# Design review: a nanobody against a Nocardioides DUF4439 domain-containing protein

Target sequence: MSTSASQVEALQDTLAAEHAAVQLLGAFGGALSATADPGLHLLLVARHRRHRERREFLTVTLRGLGETPVPAAAAYALPDDLGDPVVVREEGARTEDRCLQRYATLVAASTAELRAWAIEALAESAGALVSWGNPPTAFPGAPELQD

Starting nanobody, numbered sequentially along the chain: QVQLVESGGGLVQAGDSLRLSCAASGRTVGLGAIAWFRQAPGKEREFVAAIMWIVGKTYYADSVRGRFTISKDNAKNTVNLRMNSLKSEDTAIYYCAAQDFKYDPNYYDPNYYDYWGQGTQVTVSS

Co-folded model of the target and the binder:
Amino acid sequence: MSTSASQVEALQDTLAAEHAAVQLLGAFGGALSATADPGLHLLLVARHRRHRERREFLTVTLRGLGETPVPAAAAYALPDDLGDPVVVREEGARTEDRCLQRYATLVAASTAELRAWAIEALAESAGALVSWGNPPTAFPGAPELQD
Amino acid sequence: QVQLVESGGGLVQAGDSLRLSCAASGRTVGLGAIAWFRQAPGKEREFVAAIMWIVGKTYYADSVRGRFTISKDNAKNTVNLRMNSLKSEDTAIYYCAAQDFKYDPNYYDPNYYDYWGQGTQVTVSS
């Protein structure tokens, strides 16, 4: 049985992950050339917007529960070569995977409408791994079995 | 896209209680709130009560605070308005409304609501 303390902890941990995602993808957006890598840049912009929207949703949800949403950290470790499209794809995928793990925990800790929202966020991040060029690994070595 | 269907309206006497229900169907993931508004003849539509879809925080107009209770039934995907100590001034068409999630919502303003039911009449006789 999920408790409200467990749900709040999962919400805060997920918000922390989204804070990091927004900062990292924002840094890539400032460095990646839109003319040299237009498809990747469009993906980056779309994913950055989506992580910001999730951050907003988590913030409003926590305030509605009477909690103080955790703030973003003062600084985040950034990779070297922020404009390198290989680095961008790799770190974008890692960002989605970290968020996906937090949403899996939030699904387990929530019920009703919050769980439904978290399930959609989980599925969205899993699909985004494909878009970053890092396919899901649920059935390694047999991609045709995933259809 | 969300569809809303109200039920439970009717004719009651002053002092009675009545329960309105609003059934939400369609894609309800991503809703911010569901609310009740009411409109008496010759008057503007006015806010009655709202509930946040995700976490259940409630908001009430001053005129109904303490008499009306808004609640959400997660199992039935419905929002209920229990109206106690009804007065003739409560006579109106009651509308269920829902808004998509907004970062800076206004739960009191009908212009912030994206989906509307058809309304159910509540009449309170003395």

All structures and effects on binding here are computed from a modelled interface, not measured.

## CDR2 and the hydrophobic contacts of CDR1 and CDR3

The first mutant, W53T, replaces a binder tryptophan that rests against target Glu113. Its predicted effect on affinity is strongly detrimental, so the starting design remains the reference, the best so far. No reliable pose emerges, perhaps because threonine cannot cover the surface the indole does.

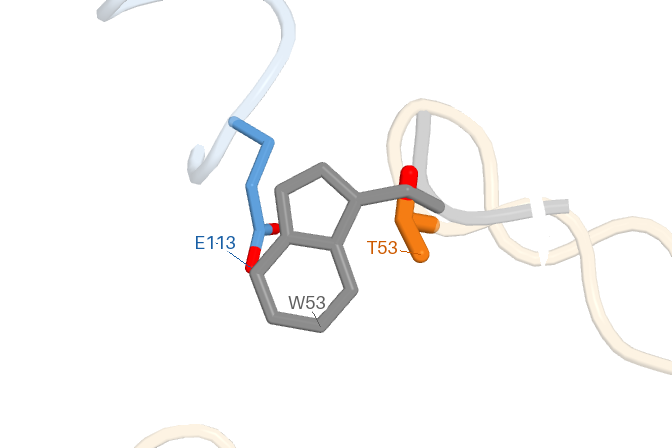
W53T beside target Glu113, with the old side chain gray, the new one orange and target residues blue. Each close-up shows one of several predicted models, with close polar atoms joined by dashes; the discussion ignores those that don't recur across predictions.

V29F and F101I together alter a valine touching target Trp117 and Glu120 and a phenylalanine touching target Glu56, Phe57 and Val60. Predicted binding is much weaker, with no settled placement. Either added bulk at 29 or the lost ring at 101 could be responsible.

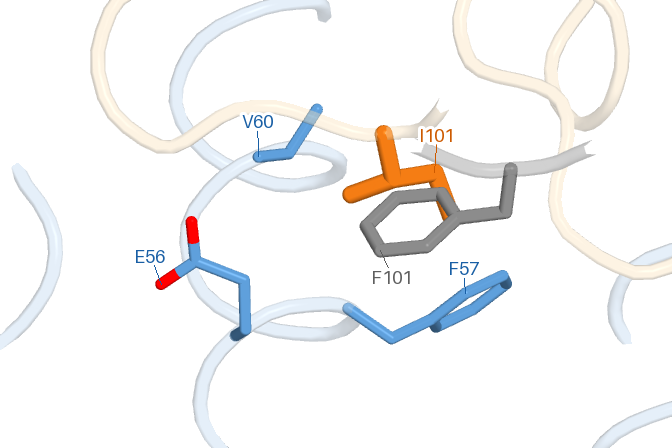
F101I with target Glu56, Phe57 and Val60.

F101Y adds a hydroxyl to the ring lying against target Glu56, Phe57 and Val60. This mutant shows a large computed loss in affinity. Its contacts are uncertain, but the hydroxyl may crowd the site or be buried without a partner.

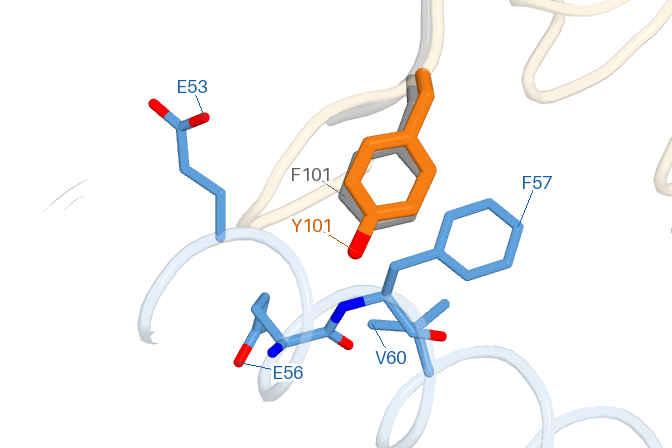
F101Y with target Glu53, Glu56, Phe57 and Val60.

The next mutant combines I54S, V55I and F101L. Binder Ile54 touches target Phe57, Glu113 and Leu114, Val55 meets target Gly64 and Leu65, and Phe101 covers the patch just described. The interface is expected to become stronger, and this mutant becomes the reference.

Binder Ser54 still touches target Phe57 and forms a backbone-to-backbone hydrogen bond with target Leu114, while Ile55 and Leu101 keep their predecessors' partners. In CDR3, Tyr103 gains a backbone hydrogen bond to target Glu56, and Pro105 reaches target Val60. The small serine may let CDR2 sit closer, though this mutant cannot separate the three replacements.

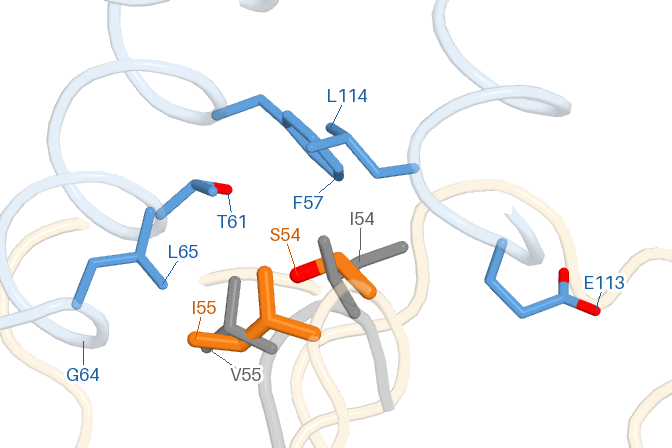
I54S and V55I with target Phe57, Thr61, Gly64, Leu65, Glu113 and Leu114.

## CDR1 and its neighbouring loops

V29Q puts an amide where the binder's valine nestles against target Ala116, Trp117 and Glu120. The modelled effect on affinity is severely detrimental. No dependable pose results, and a longer, polar side chain probably suits the alanine and tryptophan surface poorly.

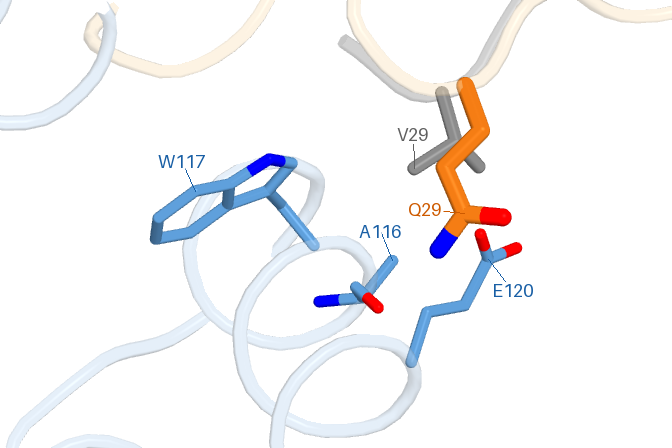
V29Q overlaid on the reference pose, with target Ala116, Trp117 and Glu120.

R27W and L101I replace the arginine that forms a salt bridge with target Glu120 and the leucine on target Glu56, Phe57 and Val60. Binding is predicted to be far weaker, and the new contacts are unresolved. Tryptophan cannot keep the charge pair, and isoleucine branches nearer the backbone; either could matter.

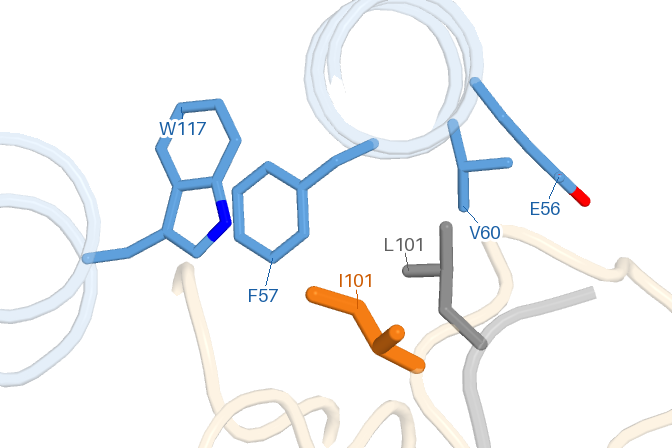
L101I overlaid on the reference pose, with target Glu56, Phe57, Val60 and Trp117.

G30R, M52I and I55V come together. Binder Gly30 grazes target Phe57 and Trp117, Met52 touches target Gly64, and Ile55 touches target Gly64 and Leu65. The mutant registers a steep predicted loss in affinity and finds no clear pose. Arginine may not fit in glycine's space, but the CDR2 replacements could contribute.

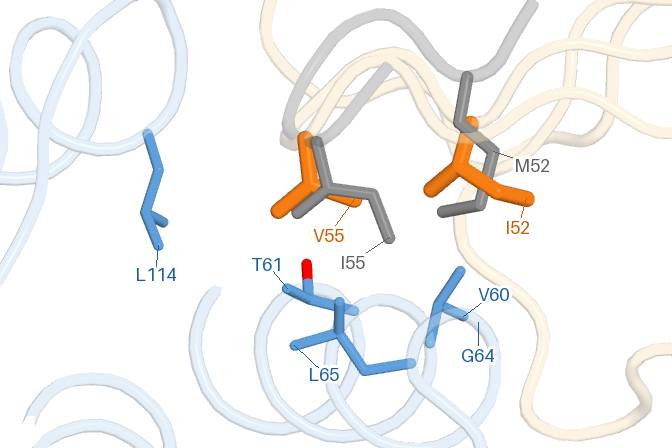
I55V and M52I with target Val60, Thr61, Gly64, Leu65 and Leu114.

R27H, K57T and Y107R change the binder's salt bridge to target Glu120 and its glancing contacts with target Gly64 and Val60, respectively. The interface is expected to become much weaker, and its geometry is uncertain. Mostly neutral histidine would be a poor partner for glutamate, although its effect is not isolated.

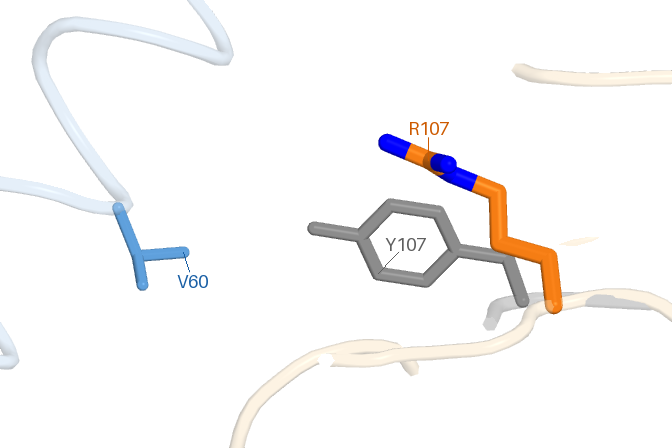
Y107R overlaid on the reference pose, with target Val60.

## Around target Phe57

S54I restores isoleucine where the binder's serine touches target Phe57 and bonds through its backbone to target Leu114. The computed effect on affinity is strongly detrimental, with no trustworthy pose. Isoleucine is accommodated in the starting design, so it seems less favorable than serine, at a cost that may depend on binder positions 55 and 101.

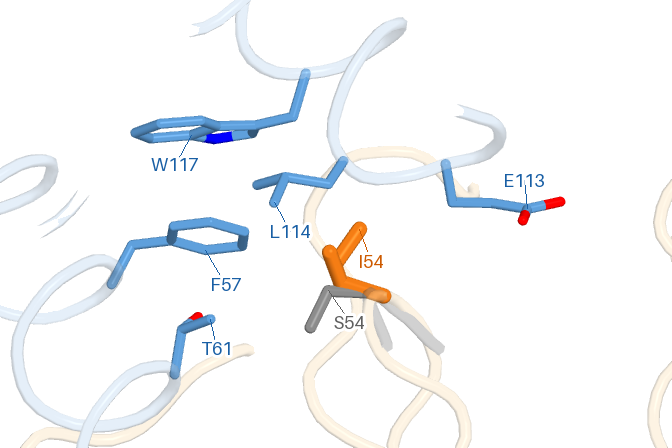
S54I with target Phe57, Thr61, Glu113, Leu114 and Trp117.

G30D adds a carboxylate where the binder's glycine only brushes target Phe57 and Trp117. Predicted binding is much weaker, and the nanobody has no definite placement. There may be little room for a charged side chain beside these rings, or the loop may need glycine's flexibility.

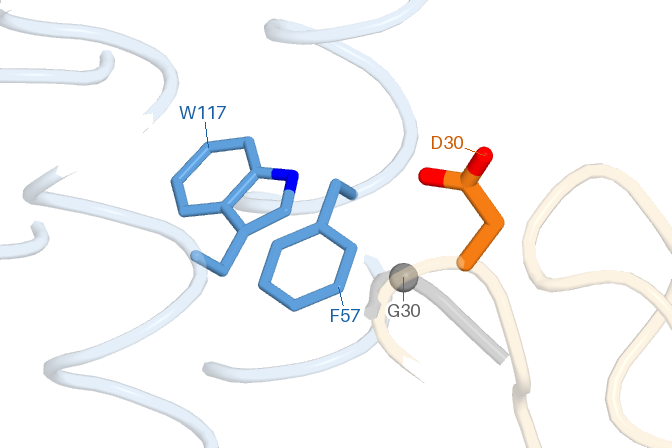
G30D overlaid on the reference pose, with target Phe57 and Trp117.

S54L puts leucine in place of the serine next to target Phe57 and Leu114. The mutant shows a large modelled loss in affinity, without reliable contacts. Since leucine and isoleucine both trail serine, bulk or the missing hydroxyl is a likelier cause than the position of the branch.

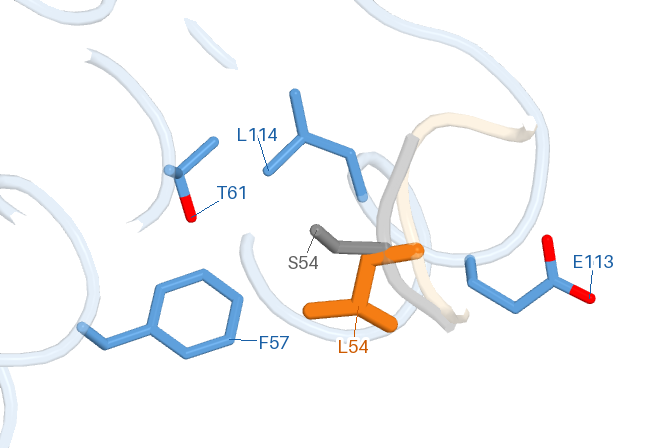
S54L with target Phe57, Thr61, Glu113 and Leu114.

## CDR3 and accompanying positions in CDR1 and CDR2

R27L and L101Y replace the arginine paired with target Glu120 and the leucine against target Glu56, Phe57 and Val60. The interface is predicted to become far weaker, with no convincing pose. Both are plausible causes: leucine cannot form the salt bridge, and tyrosine at 101 is already disfavored in the starting design.

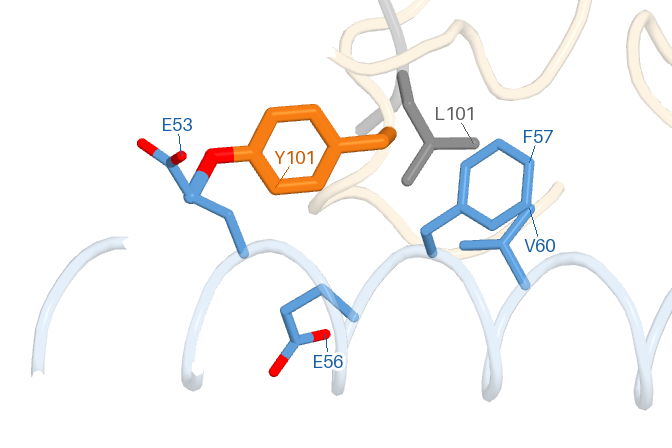
L101Y with target Glu53, Glu56, Phe57 and Val60.

I55V, K102L and D104V are combined next. Binder Ile55 meets target Gly64 and Leu65, Lys102 skims target Glu56 and Val60, and Asp104 has no consistent partner on the target. The expected effect on affinity is severely detrimental, and the pose is unresolved. These contacts do not explain so large a drop; the charged residues might support the shape of CDR3.

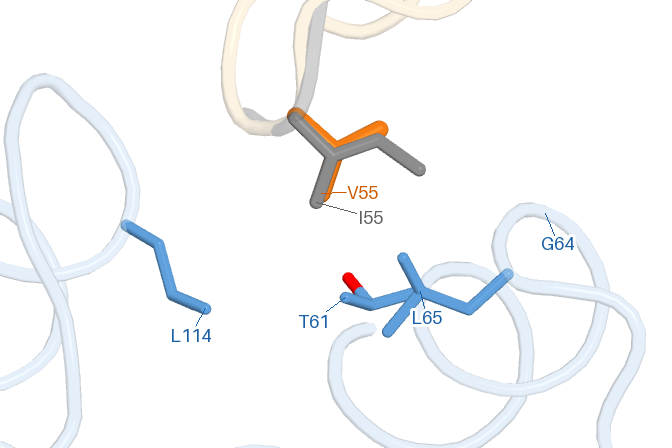
I55V overlaid on the reference pose, with target Thr61, Gly64, Leu65 and Leu114.

M52N, I55V and Y103R alter the CDR2 contacts around target Gly64 and Leu65, along with a tyrosine that touches and hydrogen-bonds to target Glu56 and Arg63. Computed binding is far weaker, with no clear arrangement. The new arginine could repel target Arg63, or asparagine could lose methionine's nonpolar contact.

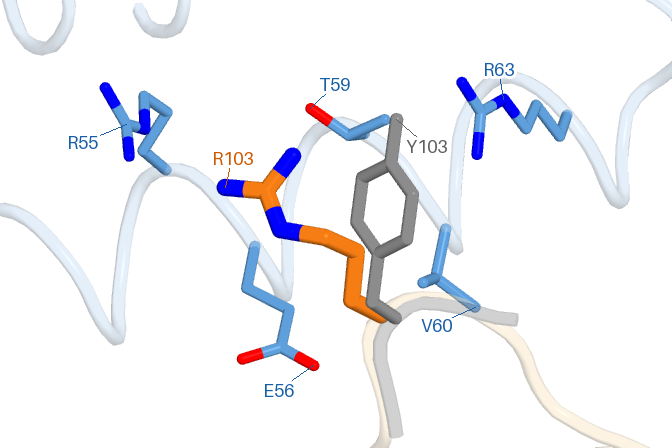
Y103R overlaid on the reference pose, with target Arg55, Glu56, Thr59, Val60 and Arg63.

I55V and L101F restore the starting residues, one facing target Gly64 and Leu65, the other target Glu56, Phe57 and Val60. The mutant shows a predicted gain in affinity and becomes the reference.

Both positions keep their partners. Binder Ser54 gains a hydrogen bond to target Thr61, and binder Met52 and Tyr103 now touch target Val60. In exchange, Tyr103 loses its backbone bond to target Glu56 and binder Pro105 leaves Val60. Phenylalanine may fill its patch better, though valine could share the credit. This reference differs from the start only by I54S, which isolates serine's predicted benefit.

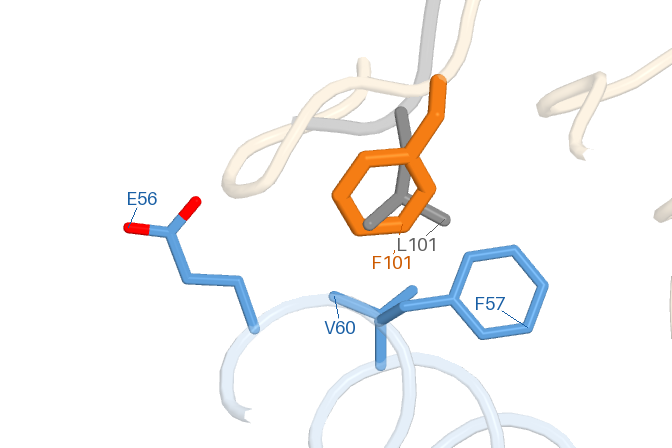
L101F with target Glu56, Phe57 and Val60.

Y103K replaces the binder tyrosine now lying against target Glu56, Thr59 and Val60. The interface is expected to become stronger, and the replacement is kept. Lys103 touches only target Glu56, while binder Pro105 returns to target Val60. A flexible, positive side chain may suit the glutamate and let the loop settle, although no salt bridge is modelled. Arginine is also positive, but its earlier result is entangled with other replacements, so charge remains a tentative explanation.

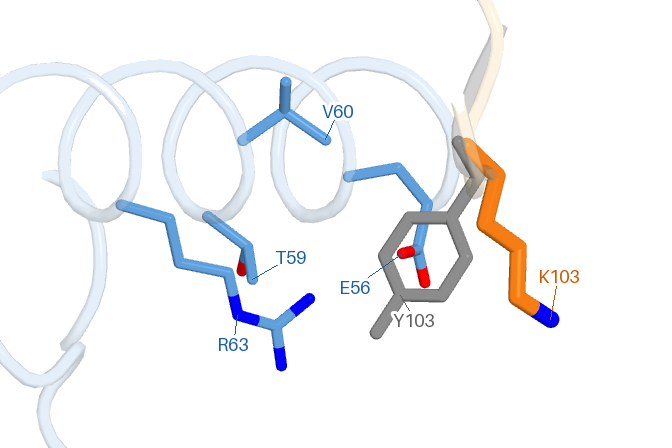
Y103K with target Glu56, Thr59, Val60 and Arg63.

## The whole interface

The best design carries I54S and Y103K. Its interface is modelled with confidence, and its predicted binding is far stronger than that of the starting nanobody.

Final sequence: QVQLVESGGGLVQAGDSLRLSCAASGRTVGLGAIAWFRQAPGKEREFVAAIMWSVGKTYYADSVRGRFTISKDNAKNTVNLRMNSLKSEDTAIYYCAAQDFKKDPNYYDPNYYDYWGQGTQVTVSS

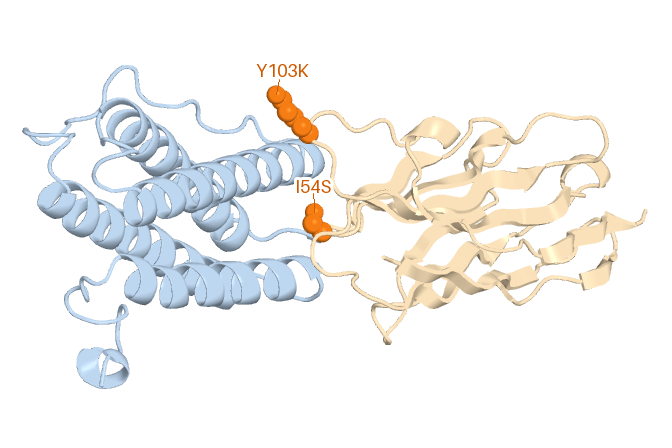
The final complex, with the target pale blue, the binder pale orange and the I54S and Y103K side chains as orange spheres.

The predictions favor a binder that covers the helical surface around target Phe57, Val60 and Trp117 with closely fitted nonpolar side chains: Phe101, Val29, Met52 and Val55, with Trp53 against target Glu113. Leu101 with Ile55 is tolerated. They also favor small, polar serine at binder position 54, flexible lysine at 103 and glycine at 30. Binder Arg27 and Lys72 form salt bridges with target Glu120 and Glu113 and look worth keeping, though neither is tested alone.

On the binder, the predictions argue against bulky aliphatic residues at 54, threonine at 53, tyrosine at 101, glutamine at 29 and aspartate at 30. Isoleucine at 101 and removal of the charges at 102 and 104 appear only in combined mutants, so the case against them is less certain.